Student: The target is large ribosomal subunit protein uL23, and the site mixes greasy and charged side chains across helices, strands and loops. How can a nanobody cover the greasy ones without stranding charges away from water?

The target sequence is MRVDQLYDVLISPIFSEKATLGAESRKYIFKVLEQANKAKISMAIEKIFNVKVEKVNIIKVPAKKRVFKQIKGVKSGFKKAVVTLQTGYSLDLMAS

The starting nanobody is QVQLVESGGGLVQAGGSLRLSCAASGSFFSVLAMGWYRQAPGKQRDFLAVINKAGGAEYADSVKGRFTISRDNAKNTAYLQMNSLKVEDTAVYYCAALIRGPPIRRYWGQGTQVTVSS

Modelled complex:
Amino acid sequence: MRVDQLYDVLISPIFSEKATLGAESRKYIFKVLEQANKAKISMAIEKIFNVKVEKVNIIKVPAKKRVFKQIKGVKSGFKKAVVTLQTGYSLDLMAS
Amino acid sequence: QVQLVESGGGLVQAGGSLRLSCAASGSFFSVLAMGWYRQAPGKQRDFLAVINKAGGAEYADSVKGRFTISRDNAKNTAYLQMNSLKVEDTAVYYCAALIRGPPIRRYWGQGTQVTVSS
């Protein structure tokens, strides 16, 4: 995997009550590309943030079909990744 | 809106050096990573180097030992020091940055020409 491809893997961080800053389990949630796998996501996080990843859990959010004024459409599904960092690492997602 | 502006390109003799600069400006939360690419006529855009916010850098094998990437986080600026330039380094050099805006997006500069003469 080329290093430049790692920049495209992460679409956005996702904030939720379960992924609060008090996350004692060192977990962070990202929206990622549909074609991304655990290895690519792990490498992207490690290279972009200079951290070590312990594991990645993937959650596929299914696509939704839409019909609007007799025009068919599909709201694209997306993939979420729950990234767990090794002990001693954290992500600085809010730093300027 | 976010803008990346490259500078420092030009004409240089083989064996010479150039330093490229790329400044990110606009409205955003942070610049997560900055990198350099190049594209010679008729070829695909090639990765050269990338640097993350903590200063960790990665290089393409073709430029290791000759090119050095650095960044000034206060200025949101990345630099590419290019030493021992060869004619085959002639290309348009592009800056790219991974910026948390929201969303997290890659942005590209306009490119700056580097021409290495023998």
């Amino acid at each position: 995997m080329r290093v430049d491809q790692l920049y495209d893997v992460l679409i956005s961080p996702i904030f939720s009550e379960k992924a609060t800053l008090g996350a004692e389990s060192r977990k962070y949630i990202f929206k990622v590309l549909e074609q991304a796998n655990k290895a690519k996501i792990s490498m992207a996080i490690e290279k972009i943030f200079n951290v070590k990843v312990e594991k990645v859990n993937i959650i596929k959010v299914p696509a939704k079909k839409r019909v609007f004024k007799q025009i068919k459409g599909v709201k694209s599904g997306f993939k979420k990744a729950v990234v767990t960092l090794q002990t001693g690492y954290s992500l600085d997602l809010m730093a300027s | 809106q976010v803008q990346l502006v490259e500078s420092g390109g030009g004409l240089v003799q083989a064996g010479g050096s150039l330093r490229l600069s790329c400044a990110a400006s606009g409205s955003f939360f942070s610049v997560l990573a900055m990198g350099w690419y190049r594209q010679a006529p008729g070829k695909q855009r090639d990765f050269l180097a990338v640097i993350n916010k903590a200063g960790g850098a990665e290089y393409a094998d073709s430029v290791k030992g000759r090119f050095t990437i650095s960044r000034d986080n206060a200025k949101n600026t990345a630099y590419l020091q290019m030493n021992s330039l060869k004619v085959e380094d002639t290309a348009v050099y592009y800056c790219a940055a991974l910026i948390r805006g929201p969303p997290i997006r890659r942005y590209w500069g306009q490119g700056t020409q580097v021409t290495v003469s023998s």

Tutor: We can judge that one design at a time, numbering each chain sequentially rather than by an antibody scheme. Every structure and outcome here is computed, not measured. The starting nanobody has no reliably predicted pose.

Student: How would you rate K53R/A54E, in the binder's CDR2?

Tutor: Harmful, most likely. The pair keeps one positive charge and adds a negative one, but neither version docks convincingly, so contacts cannot explain the loss.

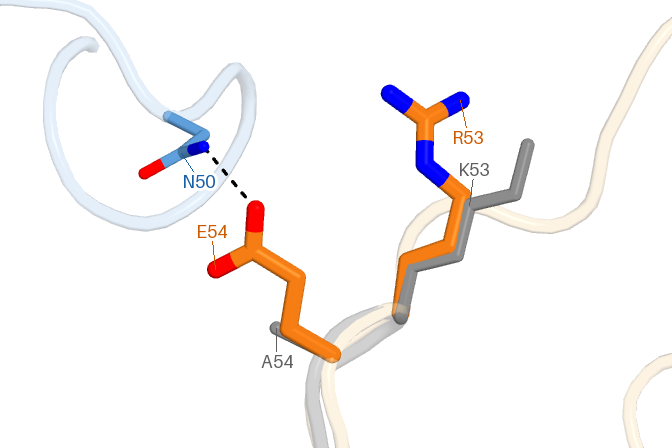
K53R/A54E near target N50, with the old binder overlaid on the new pose, old side chains in gray, new ones in orange and target residues in blue. In every panel, a dashed line is a polar contact in that particular model; the text counts only contacts that most of the models share.

Student: Would G56Y, also in CDR2, help or hurt?

Tutor: Neither, really, in the prediction. The pose stays uncertain despite the added aromatic ring, and the parent sequence stands.

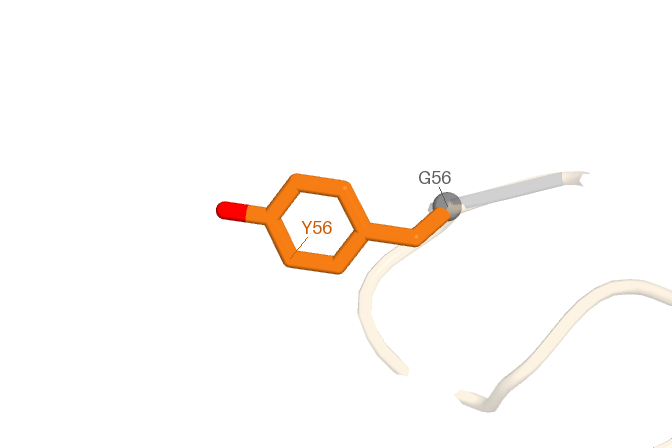
G56Y, with the old binder overlaid on the new pose and no target residue near enough to draw.

Student: Would A54R alone hurt how the binder sticks?

Tutor: Yes, it's predicted to hurt. It adds a long, positive side chain, but there is no dependable pose to show why that matters.

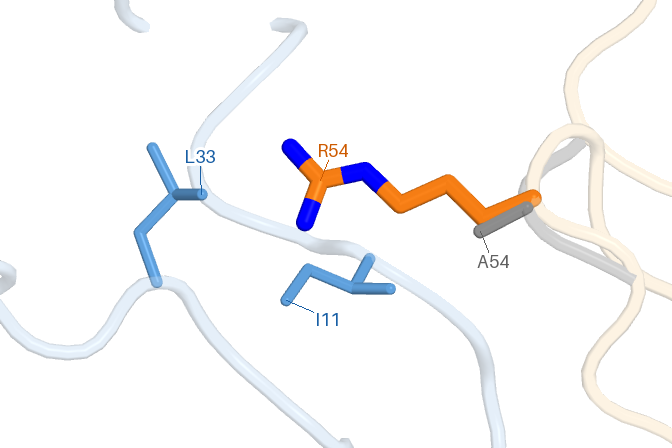
A54R with target I11 and L33, the old binder overlaid on the new pose.

Student: Is N52S, in the same loop, a downgrade from the parent sequence?

Tutor: Yes, a predicted downgrade. Serine is a shorter polar group than asparagine, but with the docking still unresolved, the cause is unclear.

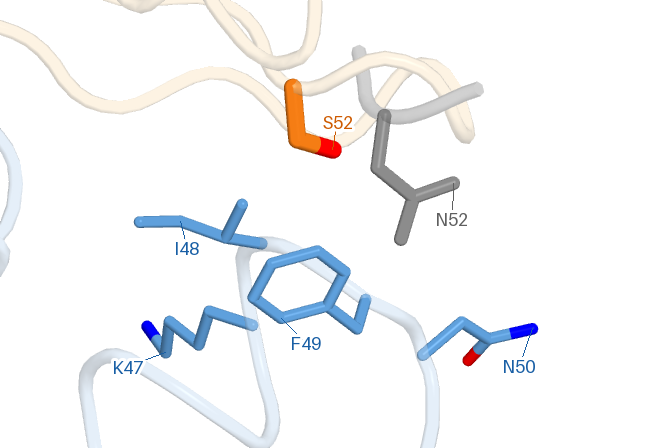
N52S with target K47, I48, F49 and N50.

Student: How does P103T, in CDR3, rate?

Tutor: Very beneficial, most likely. A credible pose appears, with binder T103 against target S12. Replacing proline frees the backbone and restores an amide hydrogen, which may let the loop settle along the target's strand. This becomes the parent sequence.

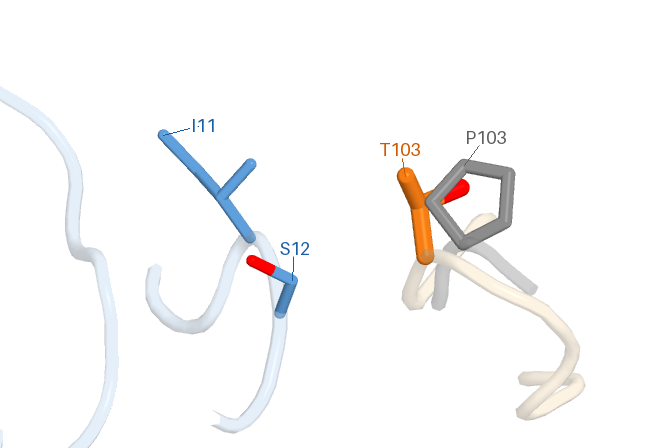
P103T with target I11 and S12.

Student: Does V50W, in CDR2, help or hurt?

Tutor: It is expected to hurt. The valine rests on target Y7, whereas tryptophan meets target V3 instead. Binder A33 also loses target Y7, and binder R100 loses its hydrogen bond to the target's L93 backbone. The large ring probably pushes the surfaces out of register.

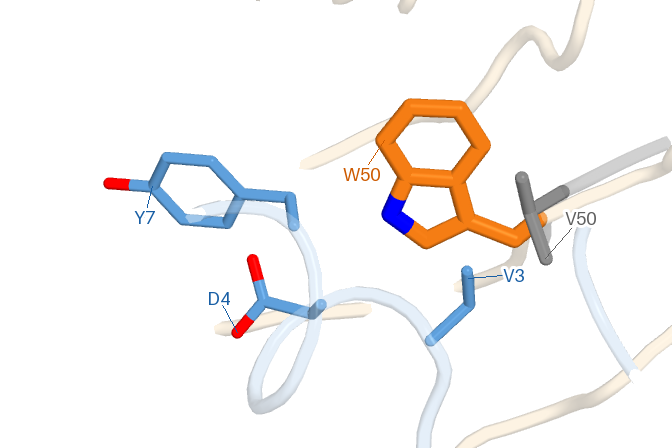
V50W with target V3, D4 and Y7.

Student: Would R106D, in CDR3, weaken binding?

Tutor: Yes, it's predicted to hurt badly. The arginine forms a salt bridge with target D8 and a hydrogen bond to the target's D4 backbone. With aspartate, no reliable pose remains, plausibly because it removes both links and faces an acidic helix with another negative charge.

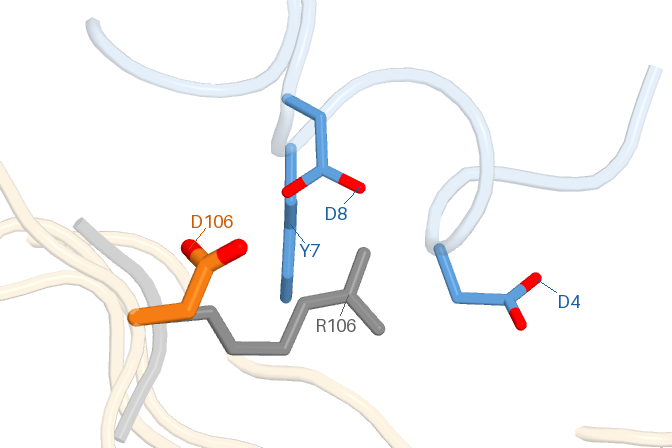
R106D overlaid on the earlier design's pose, with target D4, Y7 and D8.

Student: Should R100Y, also in CDR3, count as a downgrade?

Tutor: No, a predicted upgrade. The arginine touches target F15 and hydrogen-bonds to the target's L93 backbone. Tyrosine instead lies against target P13, L93 and M94, while binder S30 picks up a bond to that L93 backbone. A broad, uncharged ring seems to suit this greasy patch. The parent sequence now carries P103T/R100Y.

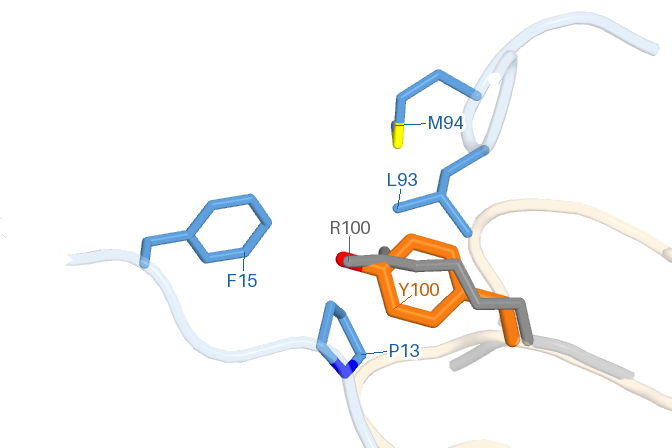
R100Y with target P13, F15, L93 and M94.

Student: How would you rate A54R/I99V, in CDR2 and CDR3?

Tutor: Neutral, most likely. Binder position 54 keeps its contact with target N50 and adds a hydrogen bond to the target's F49 backbone, while position 99 has no lasting contact either way. Binder I104 gains target I11, but binder V50 and R106 lose their packing on target V3 and Y7, respectively. The changes may cancel, and neither replacement is kept.

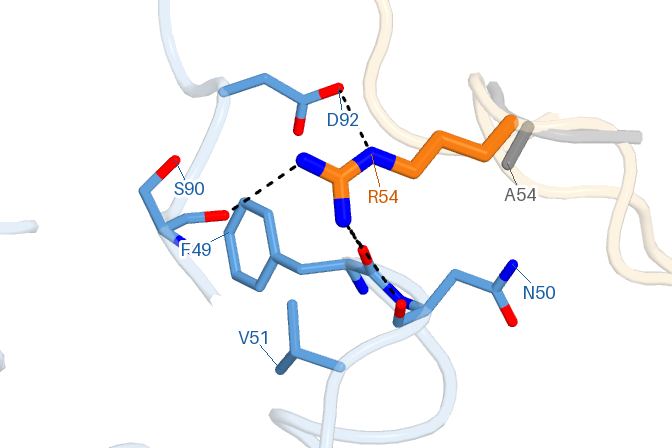
A54R with target F49, N50, V51, S90 and D92.

Student: Would L98I/I99V, both in CDR3, help or hurt?

Tutor: Help, according to the prediction. Binder position 98 keeps target Y7 but gives up I48, and position 99 still makes no consistent contact. Binder Y37 gains a hydrogen bond to target D4, binder N52 reaches target I48, and binder I104 reaches target I11. Binder V50 and R106 again lose their packing on target V3 and Y7. The pair may reseat the loop, though this comparison cannot divide the credit. Both join the parent sequence.

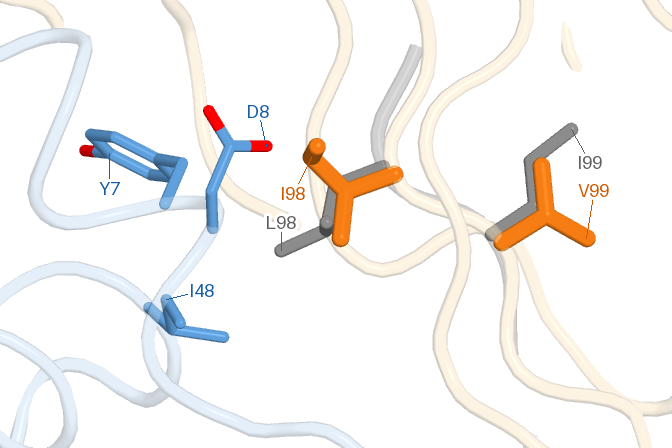
L98I/I99V with target Y7, D8 and I48.

Student: Would L32V, in CDR1, hurt the interaction?

Tutor: Yes, it's predicted to. Leucine spans target I48, F49 and L93, while valine reaches only I48. Binder K53 also loses its hydrogen bond to the target's D92 backbone. Valine is apparently too short to fill this hydrophobic cluster.

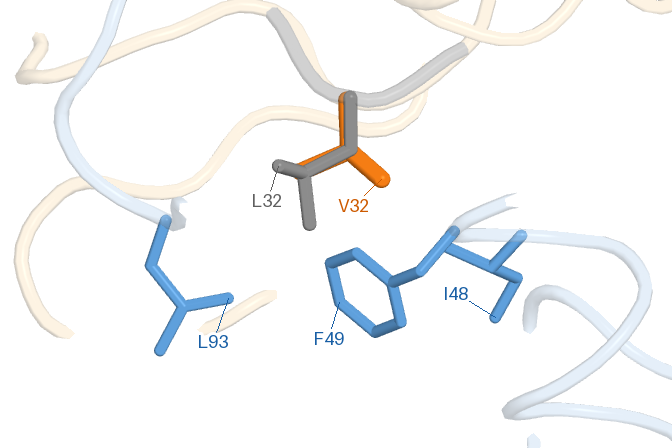
L32V with target I48, F49 and L93.

Student: Is I104L, in CDR3, a downgrade?

Tutor: Yes, a downgrade in the model. Isoleucine nestles against target L10, I11, S12, P13 and F30. Leucine keeps the backbone-to-backbone hydrogen bond with I11 but packs only against L10, although binder T103 regains target S12. These side chains are isomers, so where they branch probably decides the fit.

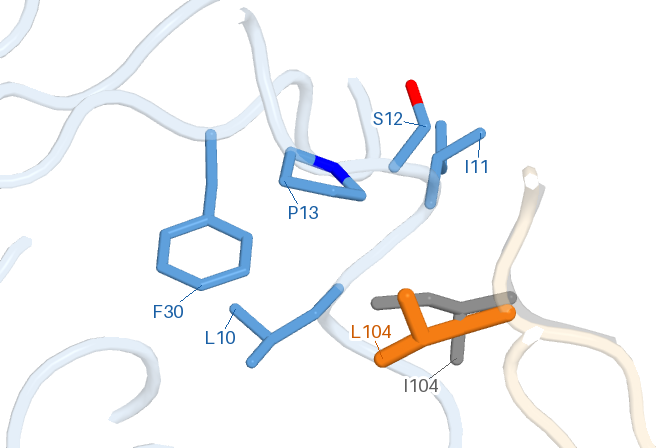
I104L with target L10, I11, S12, P13 and F30.

Student: How do you rate A33L/Y100L, in CDR1 and CDR3?

Tutor: Harmful, most likely. Binder position 33 adds target I48 to its contact with Y7, while position 100 keeps target P13 and L93 but loses M94. Binder F29 and T103 gain target A95 and S12, respectively. However, the hydrogen bonds from binder S30 and Y37 disappear, as does binder N52's contact with target I48. Either crowding at 33 or thinner coverage at 100 could be responsible.

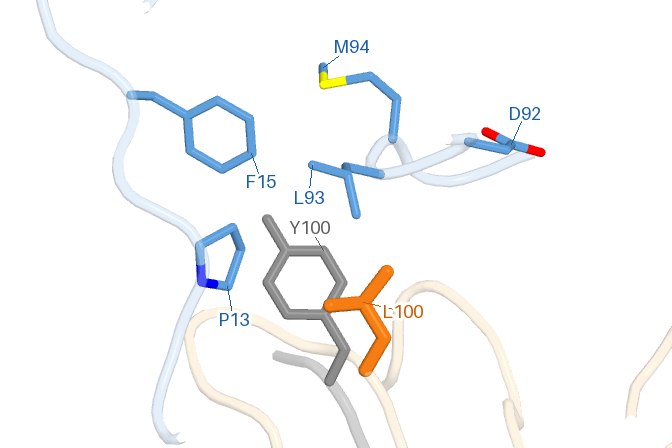
Y100L with target P13, F15, D92, L93 and M94.

Student: Would L32D help or hurt?

Tutor: Hurt, and severely, by the prediction. Leucine's contacts with target I48, F49 and L93 give way to an uncertain pose. Aspartate is short, like valine, and would also bury a charge among hydrophobic groups, which may explain the larger loss.

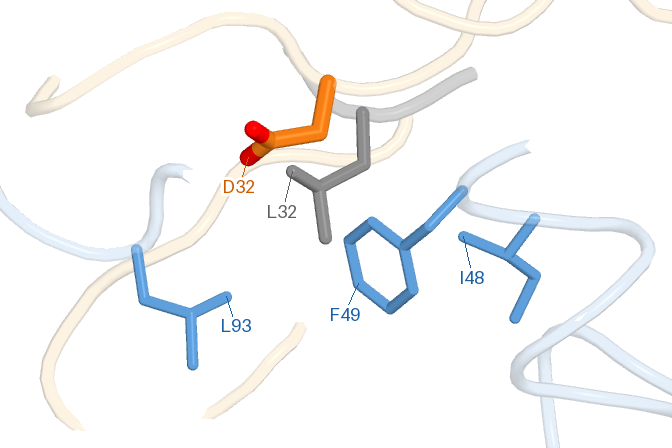
L32D with target I48, F49 and L93.

Student: Would F29Y, in CDR1, hurt binding?

Tutor: No, likely no real effect. The ring shifts from target M94 to A95. Binder Y100 replaces S30 in hydrogen-bonding to the target's L93 backbone, and binder K53 loses its bond to target D92. The extra hydroxyl seems tolerated, but the parent sequence keeps phenylalanine.

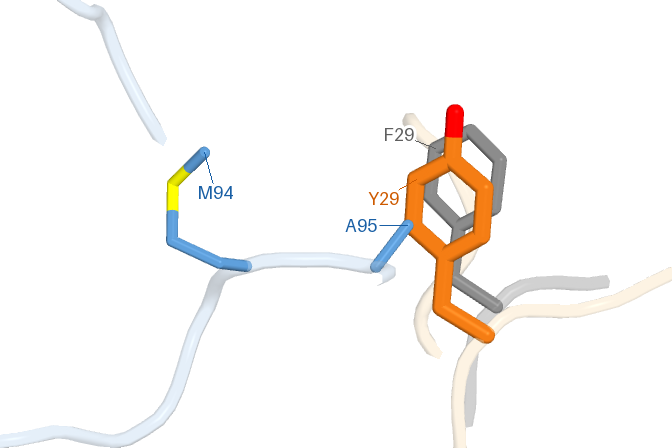
F29Y with target M94 and A95.

Student: Should A33W be considered a downgrade?

Tutor: Yes, a large predicted downgrade. Both side chains touch target Y7, so the contacts alone don't explain it. Tryptophan may be too bulky for a spot where a methyl group already reaches the target.

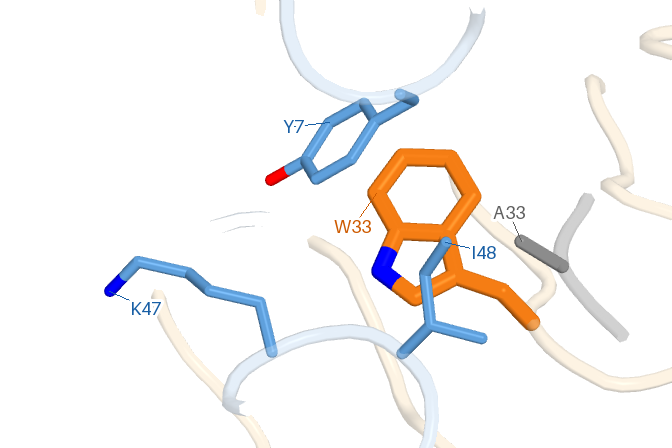
A33W with target Y7, K47 and I48.

Student: How does I98L rate, with V99 retained?

Tutor: Harmful, most likely. Leucine keeps target Y7 and regains I48, but binder K53 loses its bond to the target's D92 backbone and binder I104 loses target I11. This isolates position 98 and suggests that isoleucine contributes to the earlier paired gain, perhaps by positioning other residues.

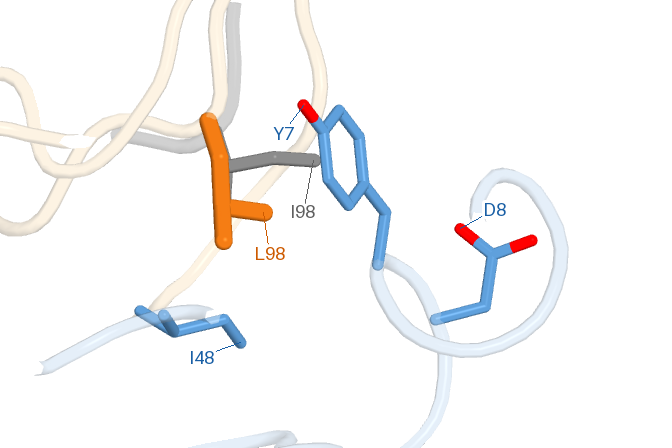
I98L with target Y7, D8 and I48.

Student: Which design comes out best overall?

Tutor: The one carrying L98I/I99V/R100Y/P103T, all in CDR3. It has a confidently modelled interface and is predicted to bind far better than the start.

Its sequence is QVQLVESGGGLVQAGGSLRLSCAASGSFFSVLAMGWYRQAPGKQRDFLAVINKAGGAEYADSVKGRFTISRDNAKNTAYLQMNSLKVEDTAVYYCAAIVYGPTIRRYWGQGTQVTVSS

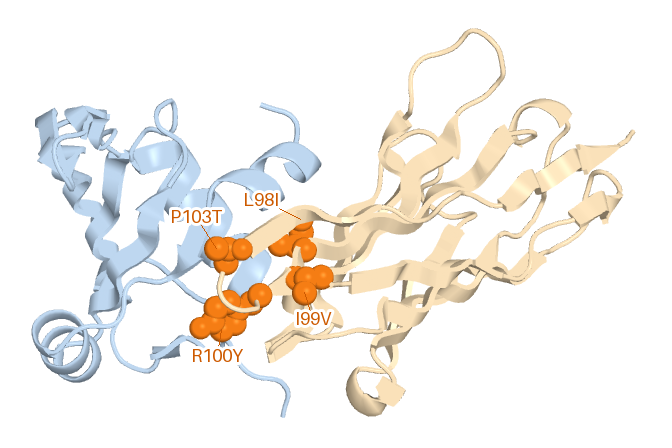
The final complex, with the target pale blue, the binder pale orange and side chains that differ from the start as orange spheres.

Student: So what does this target want from a binder?

Tutor: The predictions favor closely fitted hydrophobic side chains with polar links around them. On the binder, that means leucine at 32 for target I48, F49 and L93, tyrosine at 100 for target P13, L93 and M94, and isoleucine at 104 along the target's strand, with threonine rather than proline at 103. Around target Y7, they favor the binder's modest A33, V50 and I98. Binder R106 supplies a positive charge for target D8. Further modelled links include binder Y37's hydrogen bond to target D4 and binder E58's salt bridge with target K47, though neither position is varied here.

The predictions argue against acidic residues at binder positions 32 and 106, tryptophan at 33 or 50, a shorter side chain at 32, and leucine in place of isoleucine at 98 or 104.